Researcher: The target is thymidylate kinase from Aphidomorpha, with this sequence: MTKSIMRGALIVLEGCDRSGKTTQSTKLVEALNKLNIPAKKISFPDRSTPIGSIINDYLSRKIELPDRSVHLLFSANRWELESEIRKQIEAGVTLIVDRYSYSGVVFTSAKQCIDFKWCCGPENGLPKPDLVMFLKLSSEEMAKRSGFGDERYENVEFQNKVDKNYDRFTNENFIQINAAQDISTLTNNLLNKVLTTIDFVKNKELDELVFN

The starting binder is a nanobody: EVQLLESGGGLVQPGGSLRLSCAASGFLSDNDILSWVRQAPGKGPEWVSGIWVDDGMPYYARSVKGRFTISRDNSKNTLYLQMNSLRAEDTAVYYCARLTPVVRGGAVNLEADYRGQGTLVTVSS

This is the structural model for those sequences.
């Protein structure tokens, strides 16, 4: 076991709206820091940036944008943080990321006949997550939990299409987790997987995302 | 108490194949990782492959990825390691282990709670 600074892990939570991603990402960061493992939360889209402000207006229905244009804005919003993500990981900080490239691809590809490979292209070269945990709900559970806000995409029919498109990811670091558990039980399951991943990758370089 | 019993080792030529088995008895938690760890002569232990008890997701060390396949038969509580395209550097005693993440001073290590006595794999022409 080396005594040098080990890199942190890049951990992504994906899932439909109201799958508990925000709650679990917060609880994971808290649990890791309580164990003296440096951790921070990142959420995408990051609405606090100039690009994020435009995304916020789009999601709030204040503006309309063509589907391909908005897809590229979501991608650019992730690229705005690319250097900071690499810097934090290399400094030994584990990042818990609430939505990432997978959301960008599945949301756009659910909208109409936009080519899946085209959606993936702008994401190539971003930092590759060491683990992606997809918080899965059944259609019935999703309907019970669905948000009733007025933002774009906040409806059950669209969320079901998005959920189906996640099935297209078959990478070995992409796992499905049953989200229909109590909060504490789910947190403990996710934490164990995060801790394992941290150890597994600590001596390995951070890879680059390559969607095919 | 948990007991792990390895079998299936032997002498094999380079490029050959072997299948290792690990019979597990006792309690396994859904949060456990069942793993193969190997120790070559004069070297420290090296993690080879692992599989989550709850979802069956496999993981591999870079040195064996694409050549080895870990699997689990839940009905027989048995862990397997299919080893293909064997090389001389794969020569080692292979142990089946239950691993748990242990955090000390902010550092995480996967440590064996339980491990078997091992089975020897020798790859030689």
């Amino acid at each position: 076991m080396t005594k040098s600074i080990m890199r942190g892990a890049l951990i992504v939570l994906e899932g439909c709206d109201r799958s508990g991603k925000t709650t679990q990402s917060t609880k994971l960061v808290e649990a890791l820091n309580k164990l003296n493992i440096p951790a921070k939360k990142i959420s995408f889209p990051d609405r606090s940036t100039p690009i994020g402000s435009i995304i916020n207006d789009y999601l709030s229905r204040k503006i309309e944008l063509p589907d391909r244009s908005v897809h590229l804005l979501f991608s650019a919003n992730r690229w705005e943080l690319e250097s900071e993500i690499r810097k934090q990981i290399e400094a030994g900080v584990t990042l818990i990321v609430d939505r990432y490239s997978y959301s960008g691809v599945v949301f756009t590809s659910a909208k109409q006949c936009i080519d899946f490979k085209w959606c993936c292209g702008p994401e190539n070269g971003l930092p590759k997550p060491d683990l992606v945990m997809f918080l899965k709900l059944s259609s019935e559970e999703m309907a019970k939990r669905s948000g009733f806000g007025d933002e774009r995409y906040e409806n059950v029919e669209f969320q079901n299409k998005v959920d189906k498109n996640y099935d297209r990811f078959t990478n070995e670091n992409f796992i499905q987790i049953n989200a229909a558990q109590d909060i504490s039980t789910l947190t403990n399951n996710l934490l164990n997987k995060v801790l394992t991943t941290i150890d597994f990758v600590k001596n390995k370089e951070l890879d680059e995302l390559v969607f095919n | 108490e948990v007991q792990l019993l390895e079998s299936g080792g032997g002498l094999v030529q380079p490029g050959g194949s072997l299948r290792l088995s690990c019979a597990a008895s006792g309690f396994l938690s859904d949060n456990d990782i069942l793993s193969w760890v190997r120790q070559a002569p004069g070297k420290g232990p090296e993690w080879v492959s692992g599989i989550w008890v709850d979802d069956g997701m496999p993981y591999y060390a870079r040195s064996v990825k694409g050549r080895f396949t870990i699997s689990r038969d839940n009905s027989k509580n048995t862990l397997y390691l299919q080893m293909n395209s064997l090389r001389a550097e794969d020569t080692a005693v292979y142990y089946c282990a239950r691993l748990t993440p242990v955090v000390r001073g902010g550092a995480v290590n996967l440590e064996a709670d339980y491990r078997g006595q091992g089975t020897l794999v020798t790859v030689s022409s």

Where does it sit?

Modeller: Mainly along a target helix running through Asn192, Lys193, Leu195, Thr196, Asp199, Phe200 and Lys202, flanked by Ile37 and Ile175. All structures and binding changes here are computed, with no measurement to confirm them. Numbering is sequential along each chain, without an antibody scheme, and every mutation is in the binder.

Researcher: Does Asn31His+Pro101Thr improve binding?

Modeller: No, a large regression is predicted. In the starting binder, Asn31 in CDR1 makes a backbone hydrogen bond to target Asn192, while Pro101 in CDR3 rests against target Asn192 and Leu195. The variant has no reliable pose, so contacts cannot tell us which mutation is responsible.

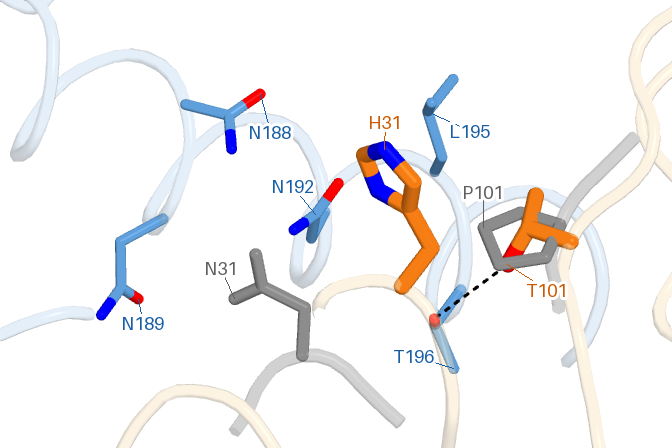
Pro101Thr and Asn31His near target Asn192 and Leu195, with old side chains gray, new ones orange and target residues blue. Each close-up shows one of several predicted models, with close polar atoms joined by dashes; the text follows the consensus of the predictions, so the two can differ.

Researcher: Would Trp52Glu+Pro101Ile compromise the binder's hold?

Modeller: Yes, the predicted hold weakens. Binder Trp52 in CDR2 lies against target Lys193 and Thr196, and glutamate would give up that broad aromatic surface. This is only a possible cause, since position 101 changes too and the variant's placement is uncertain.

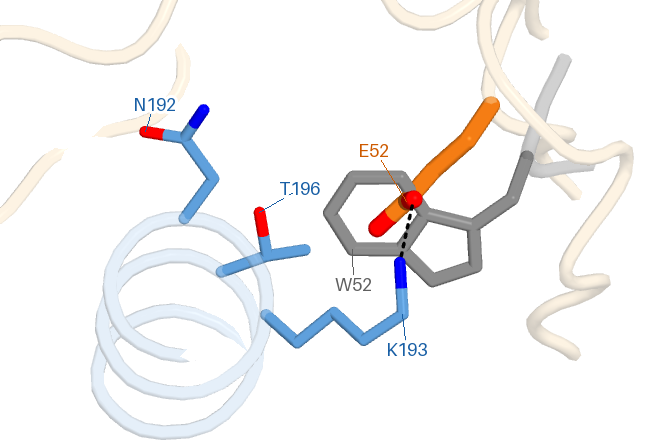
Trp52Glu beside target Asn192, Lys193 and Thr196.

Researcher: If we make Gly106Ile+Asn109Arg, do we lose affinity?

Modeller: Yes, predicted affinity falls. In the binder's CDR3, Gly106 grazes target Leu35, Asn36 and Ile37, and Asn109 hydrogen-bonds to target Lys202. Isoleucine could restrict the loop and arginine could repel the lysine, but there is no dependable pose to show either.

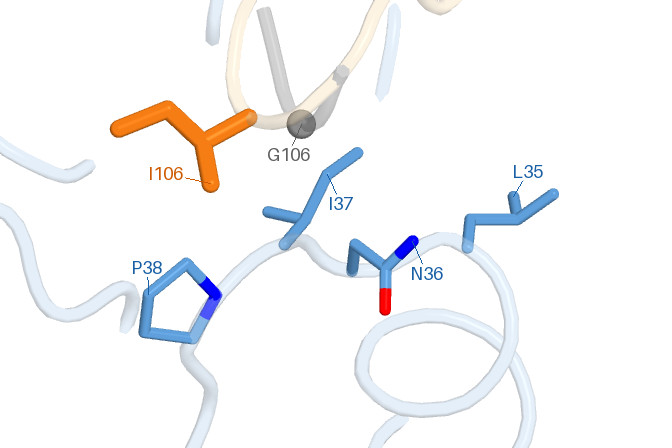
Gly106Ile beside target Leu35, Asn36 and Ile37.

Researcher: Should Gly106Asp+Leu110Arg be considered a gain-of-binding variant?

Modeller: No, it is predicted to lose heavily. Binder Leu110, also in CDR3, sits against target Thr196 and Asp199, with a backbone hydrogen bond to the latter. Adding charges may disturb that fit, though the new contacts cannot be assigned. The starting design remains the incumbent.

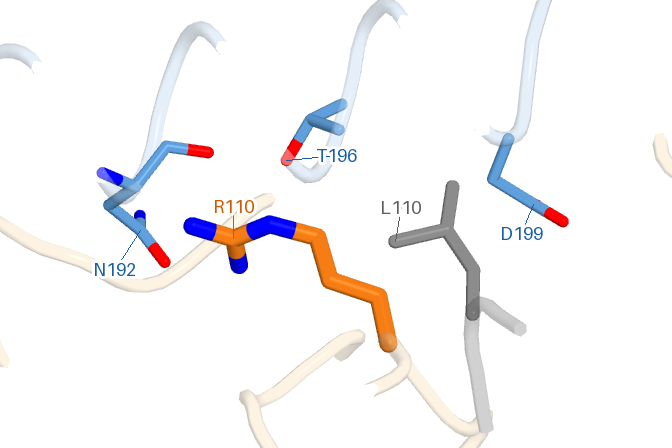
Leu110Arg laid onto the earlier pose, near target Thr196 and Asp199.

Researcher: Is the binder worse than the incumbent after Asn31Thr+Pro101Ile?

Modeller: No, it is predicted to bind far better and becomes the incumbent. Binder Ile101 meets target Asn192 and Leu195 as proline does, and its larger hydrophobic side chain may suit the leucine better. Binder Thr31 only brushes target Asn192, whose backbone hydrogen bond passes to binder Asp30. The pose also shifts, and binder Trp52 gains a hydrogen bond to target Thr196, so neither mutation gets sole credit.

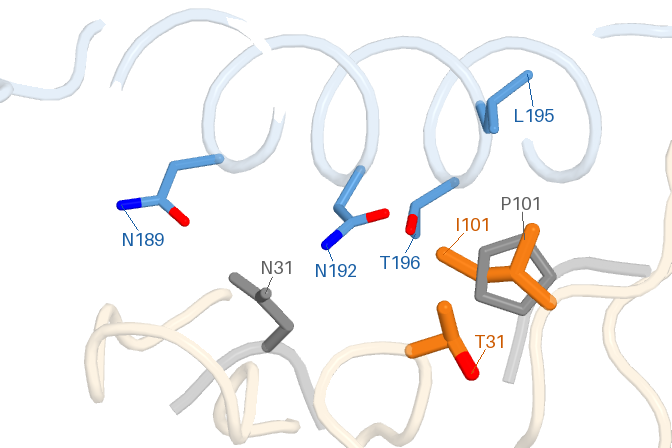
Pro101Ile and Asn31Thr near target Asn192 and Leu195.

Researcher: Does Gly106Arg+Leu110Pro represent an improvement?

Modeller: No, the prediction is a severe regression, without a trustworthy pose. Binder Leu110 contacts target Thr196, Asp199 and Phe200 in the incumbent. Proline constrains the backbone and lacks an amide hydrogen, so it might disrupt both that packing and the backbone bond to Asp199.

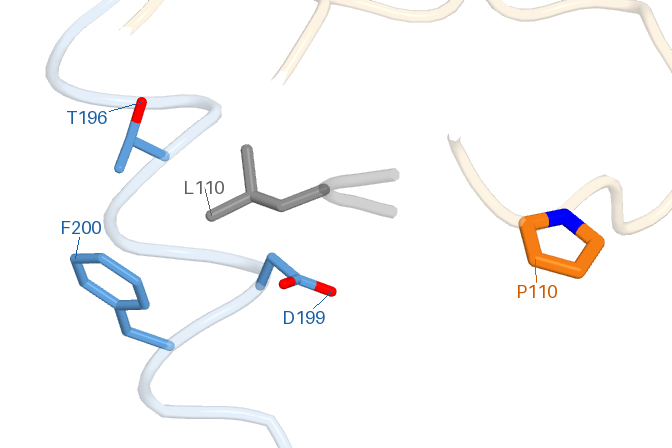
Leu110Pro laid onto the earlier pose, near target Thr196, Asp199 and Phe200.

Researcher: Would Trp52Phe+Ala107Arg loosen the hold?

Modeller: Unlikely; it is expected to tighten, and both mutations carry forward. Binder Phe52 loses tryptophan's hydrogen bond to target Thr196 but lies against Asn192 as well as Lys193 and Thr196, suggesting that ring packing matters more than that bond. Binder Arg107 just reaches target Met6, whereas alanine has no steady partner. Elsewhere, binder Tyr59 gains contact with target Leu131 and Ile175.

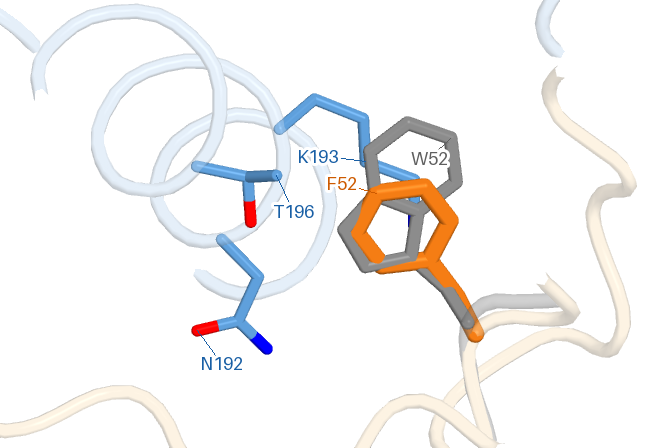
Trp52Phe beside target Asn192, Lys193 and Thr196.

Researcher: Do we lose affinity with Phe52Glu+Leu110Tyr?

Modeller: Yes, computed affinity falls sharply, and the binder adopts a different pose. Both positions leave their partners around target Thr196: binder Glu52 hydrogen-bonds to target Thr23, and binder Tyr110 to target Thr187. Altering two hydrophobic contacts together plausibly undermines the original fit.

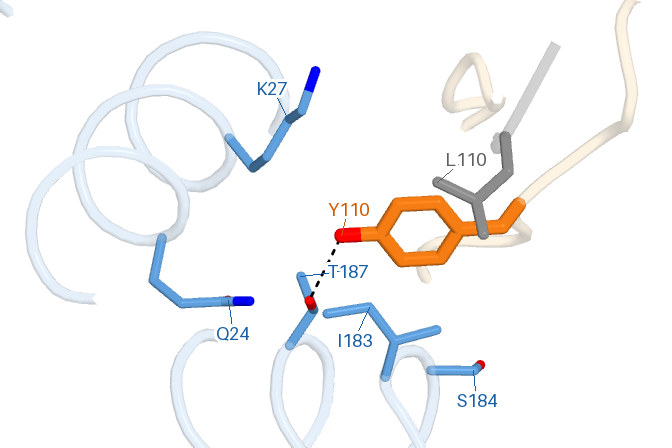
Leu110Tyr near target Ile183, Ser184 and Thr187, with the old binder laid onto the new pose.

Researcher: Does Gly106Phe+Leu110Gln count as a gain of binding?

Modeller: No, it shows a large predicted loss. Binder Phe106 gains packing against target Asn36 and Pro38. Binder Gln110 hydrogen-bonds to target Asp199 but abandons leucine's contacts with Thr196 and Phe200. The new bonds may be poor compensation for nonpolar packing.

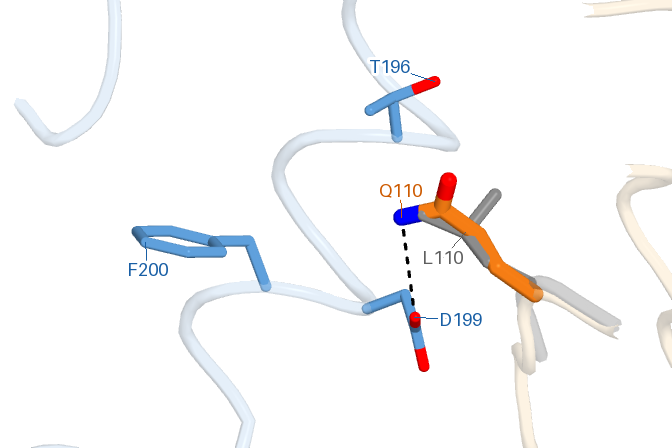
Leu110Gln beside target Thr196, Asp199 and Phe200.

Researcher: Is Thr31Asn+Tyr59Leu a worse binder than the incumbent?

Modeller: No, it is modelled to bind better and takes over as incumbent. The binder's restored Asn31 skims target Asn192, as threonine does. In CDR2, binder Tyr59 packs against target Leu131, Ile175 and Phe200, whereas leucine only lightly meets Ile175, Thr196 and Phe200. These contacts do not explain the gain.

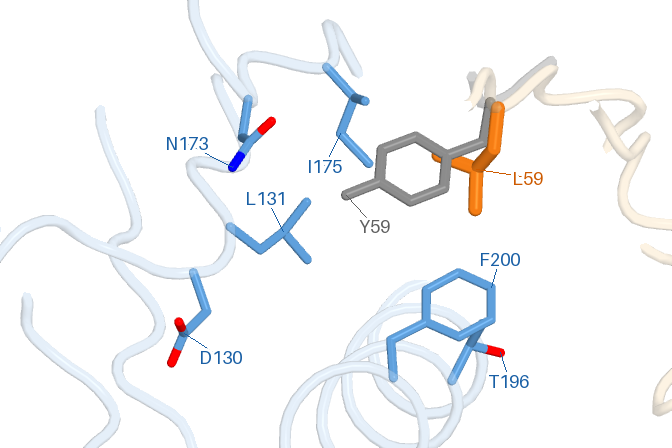
Tyr59Leu near target Leu131, Ile175 and Phe200.

Researcher: Does Asp30Ala+Asn31Asp improve binding?

Modeller: No, a regression is predicted. Binder Asp31 gains hydrogen bonds to target Asn188 and Asn192, but binder positions 30 and 54 both lose theirs to Asn192. The incumbent's arrangement around that asparagine seems preferable.

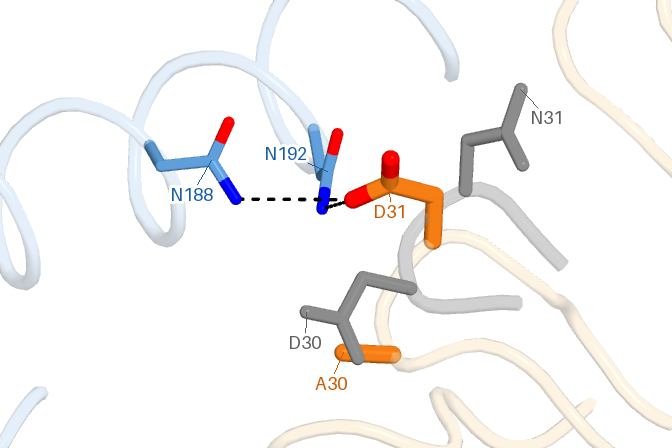
Asn31Asp and Asp30Ala beside target Asn188 and Asn192.

Researcher: Would Asn109Lys+Leu110Gln compromise the hold?

Modeller: Yes, severely, according to the prediction. Binder Lys109 loses asparagine's hydrogen bond to target Lys202, understandably, since a charged lysine side chain cannot accept one. Binder Gln110 again bonds to target Asp199 while giving up Phe200. Either loss could matter.

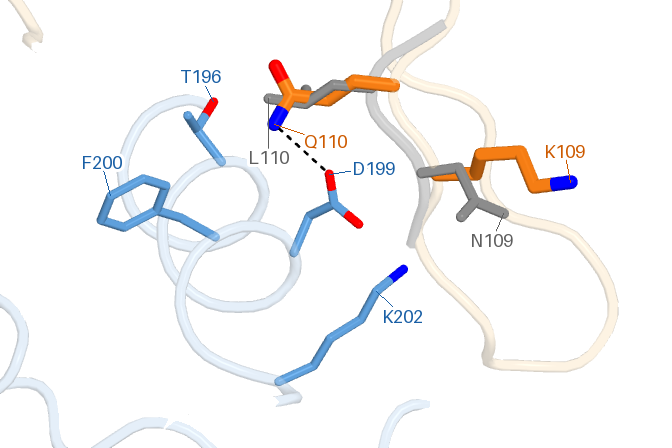
Leu110Gln and Asn109Lys near target Asp199, Phe200 and Lys202.

Researcher: If we make Ile101Val+Arg107Ser, do we lose affinity?

Modeller: Yes, predicted affinity drops steeply. Binder Val101, one carbon smaller, keeps target Leu195 but no longer reaches Asn192, and binder Ser107 loses the faint contact with target Met6. Binder Asp30 also loses its backbone bond to target Asn192. Isoleucine's reach may matter, though this pair does not isolate it.

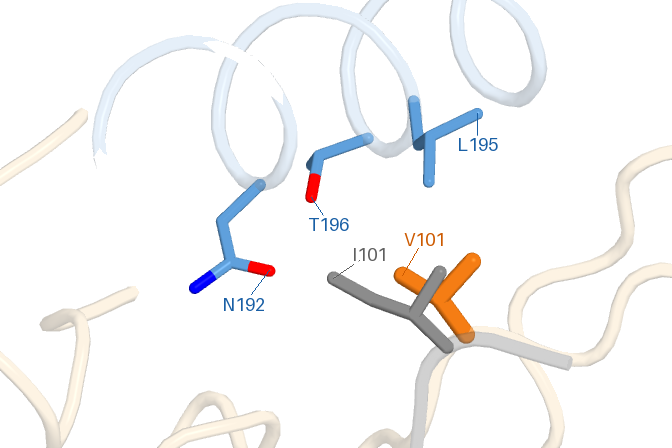
Ile101Val beside target Asn192, Leu195 and Thr196.

Researcher: Should Asp54Thr+Leu110His be considered a gain of binding?

Modeller: No, it loses predicted binding. Binder His110 keeps leucine's partners and adds hydrogen bonds to target Thr196 and Asp199. However, binder Thr54 in CDR2 gives up aspartate's salt bridge to target Lys193 and hydrogen bond to Asn192, which may outweigh those additions.

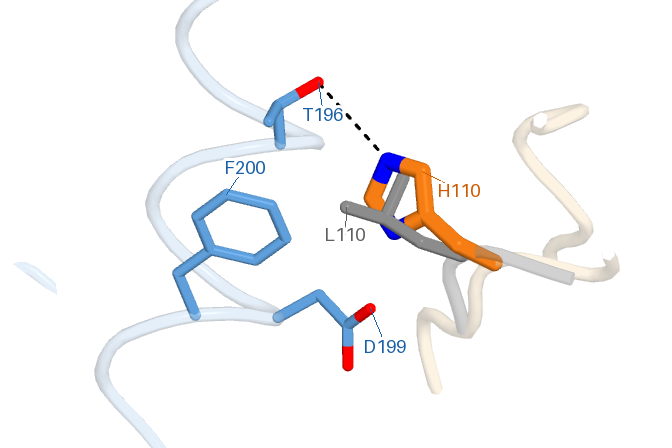
Leu110His beside target Thr196, Asp199 and Phe200.

Researcher: Is the binder worse than the incumbent after Leu59Val+Gly106Trp?

Modeller: Yes, it is expected to bind worse. The shorter binder Val59 has no steady partner, and nearby binder Met57 loses target Ile175. Binder Trp106 leans on target Met6 in place of glycine's light contacts around target Asn36, apparently without making up the difference.

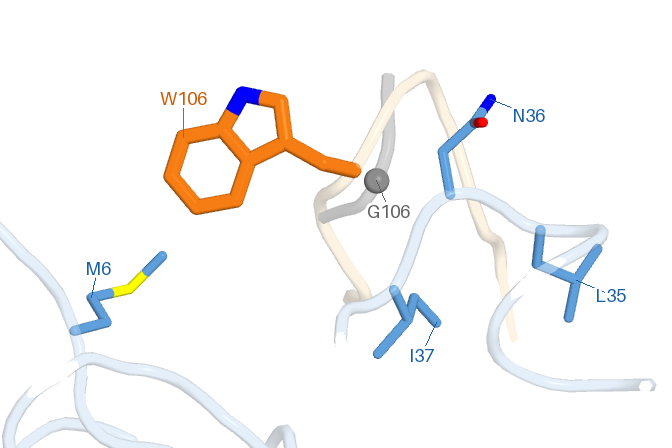
Gly106Trp near target Met6, Leu35, Asn36 and Ile37.

Researcher: Does Asn109Lys+Leu110Arg represent an improvement?

Modeller: No, a large regression is computed. Binder Arg110 retains contact with target Asp199 and Phe200 and adds a salt bridge to Asp199. Yet binder Lys109 again forfeits the bond to target Lys202, and binder Ile101 slips off target Asn192. The new charge pair appears insufficient to offset these changes.

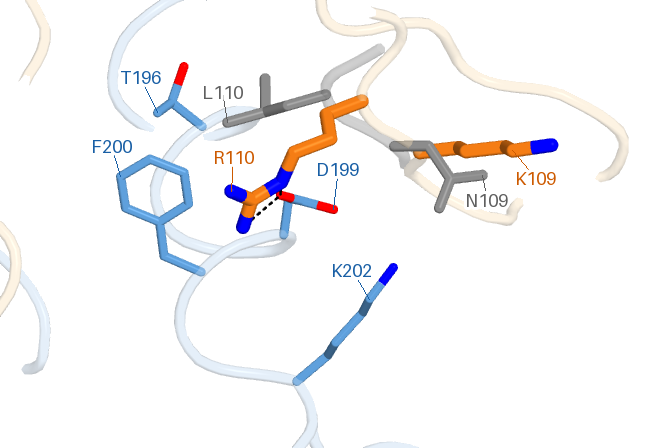
Leu110Arg and Asn109Lys near target Asp199, Phe200 and Lys202.

Researcher: Which design ranks best overall?

Modeller: The incumbent, carrying Trp52Phe+Tyr59Leu+Pro101Ile+Ala107Arg and predicted to bind far better than the start, with a confidently modelled interface: EVQLLESGGGLVQPGGSLRLSCAASGFLSDNDILSWVRQAPGKGPEWVSGIFVDDGMPLYARSVKGRFTISRDNSKNTLYLQMNSLRAEDTAVYYCARLTIVVRGGRVNLEADYRGQGTLVTVSS

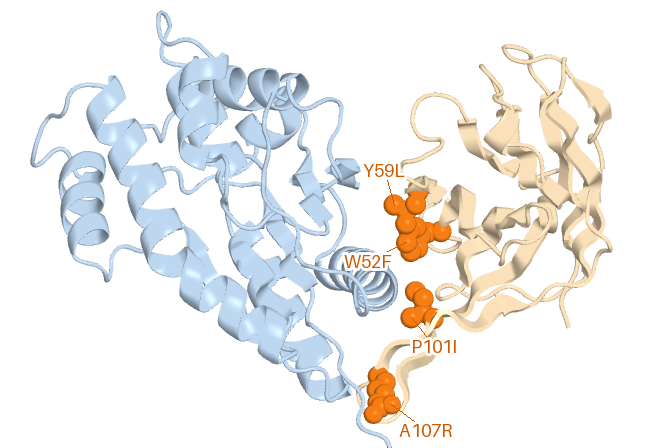
The final complex, with the target pale blue, the binder pale orange and side chains that differ from the start as orange spheres.

Researcher: What does this target want from a binder?

Modeller: The predictions favor hydrophobic side chains along its helix: binder Phe52 against target Lys193 and Thr196, binder Ile101 against target Asn192 and Leu195, and binder Leu110 against target Asp199 and Phe200. Binder Val103 and Val108, never varied, cover target Ile37 and Leu195.

Around these, they favor specific polar partners: binder Asp54 for target Lys193, binder Asn109 for target Lys202, and a backbone bond from binder Asp30 to target Asn192. Binder Leu59 and Arg107 accompany gains despite making little contact.

They disfavor glutamate at binder position 52, positive charge at 109, replacing Gly106, and exchanging Leu110 for proline or a polar or charged residue. Because the mutations come in pairs, each preference is an inference, but a new hydrogen bond or salt bridge repeatedly fails to improve predicted binding when established contacts are lost with it.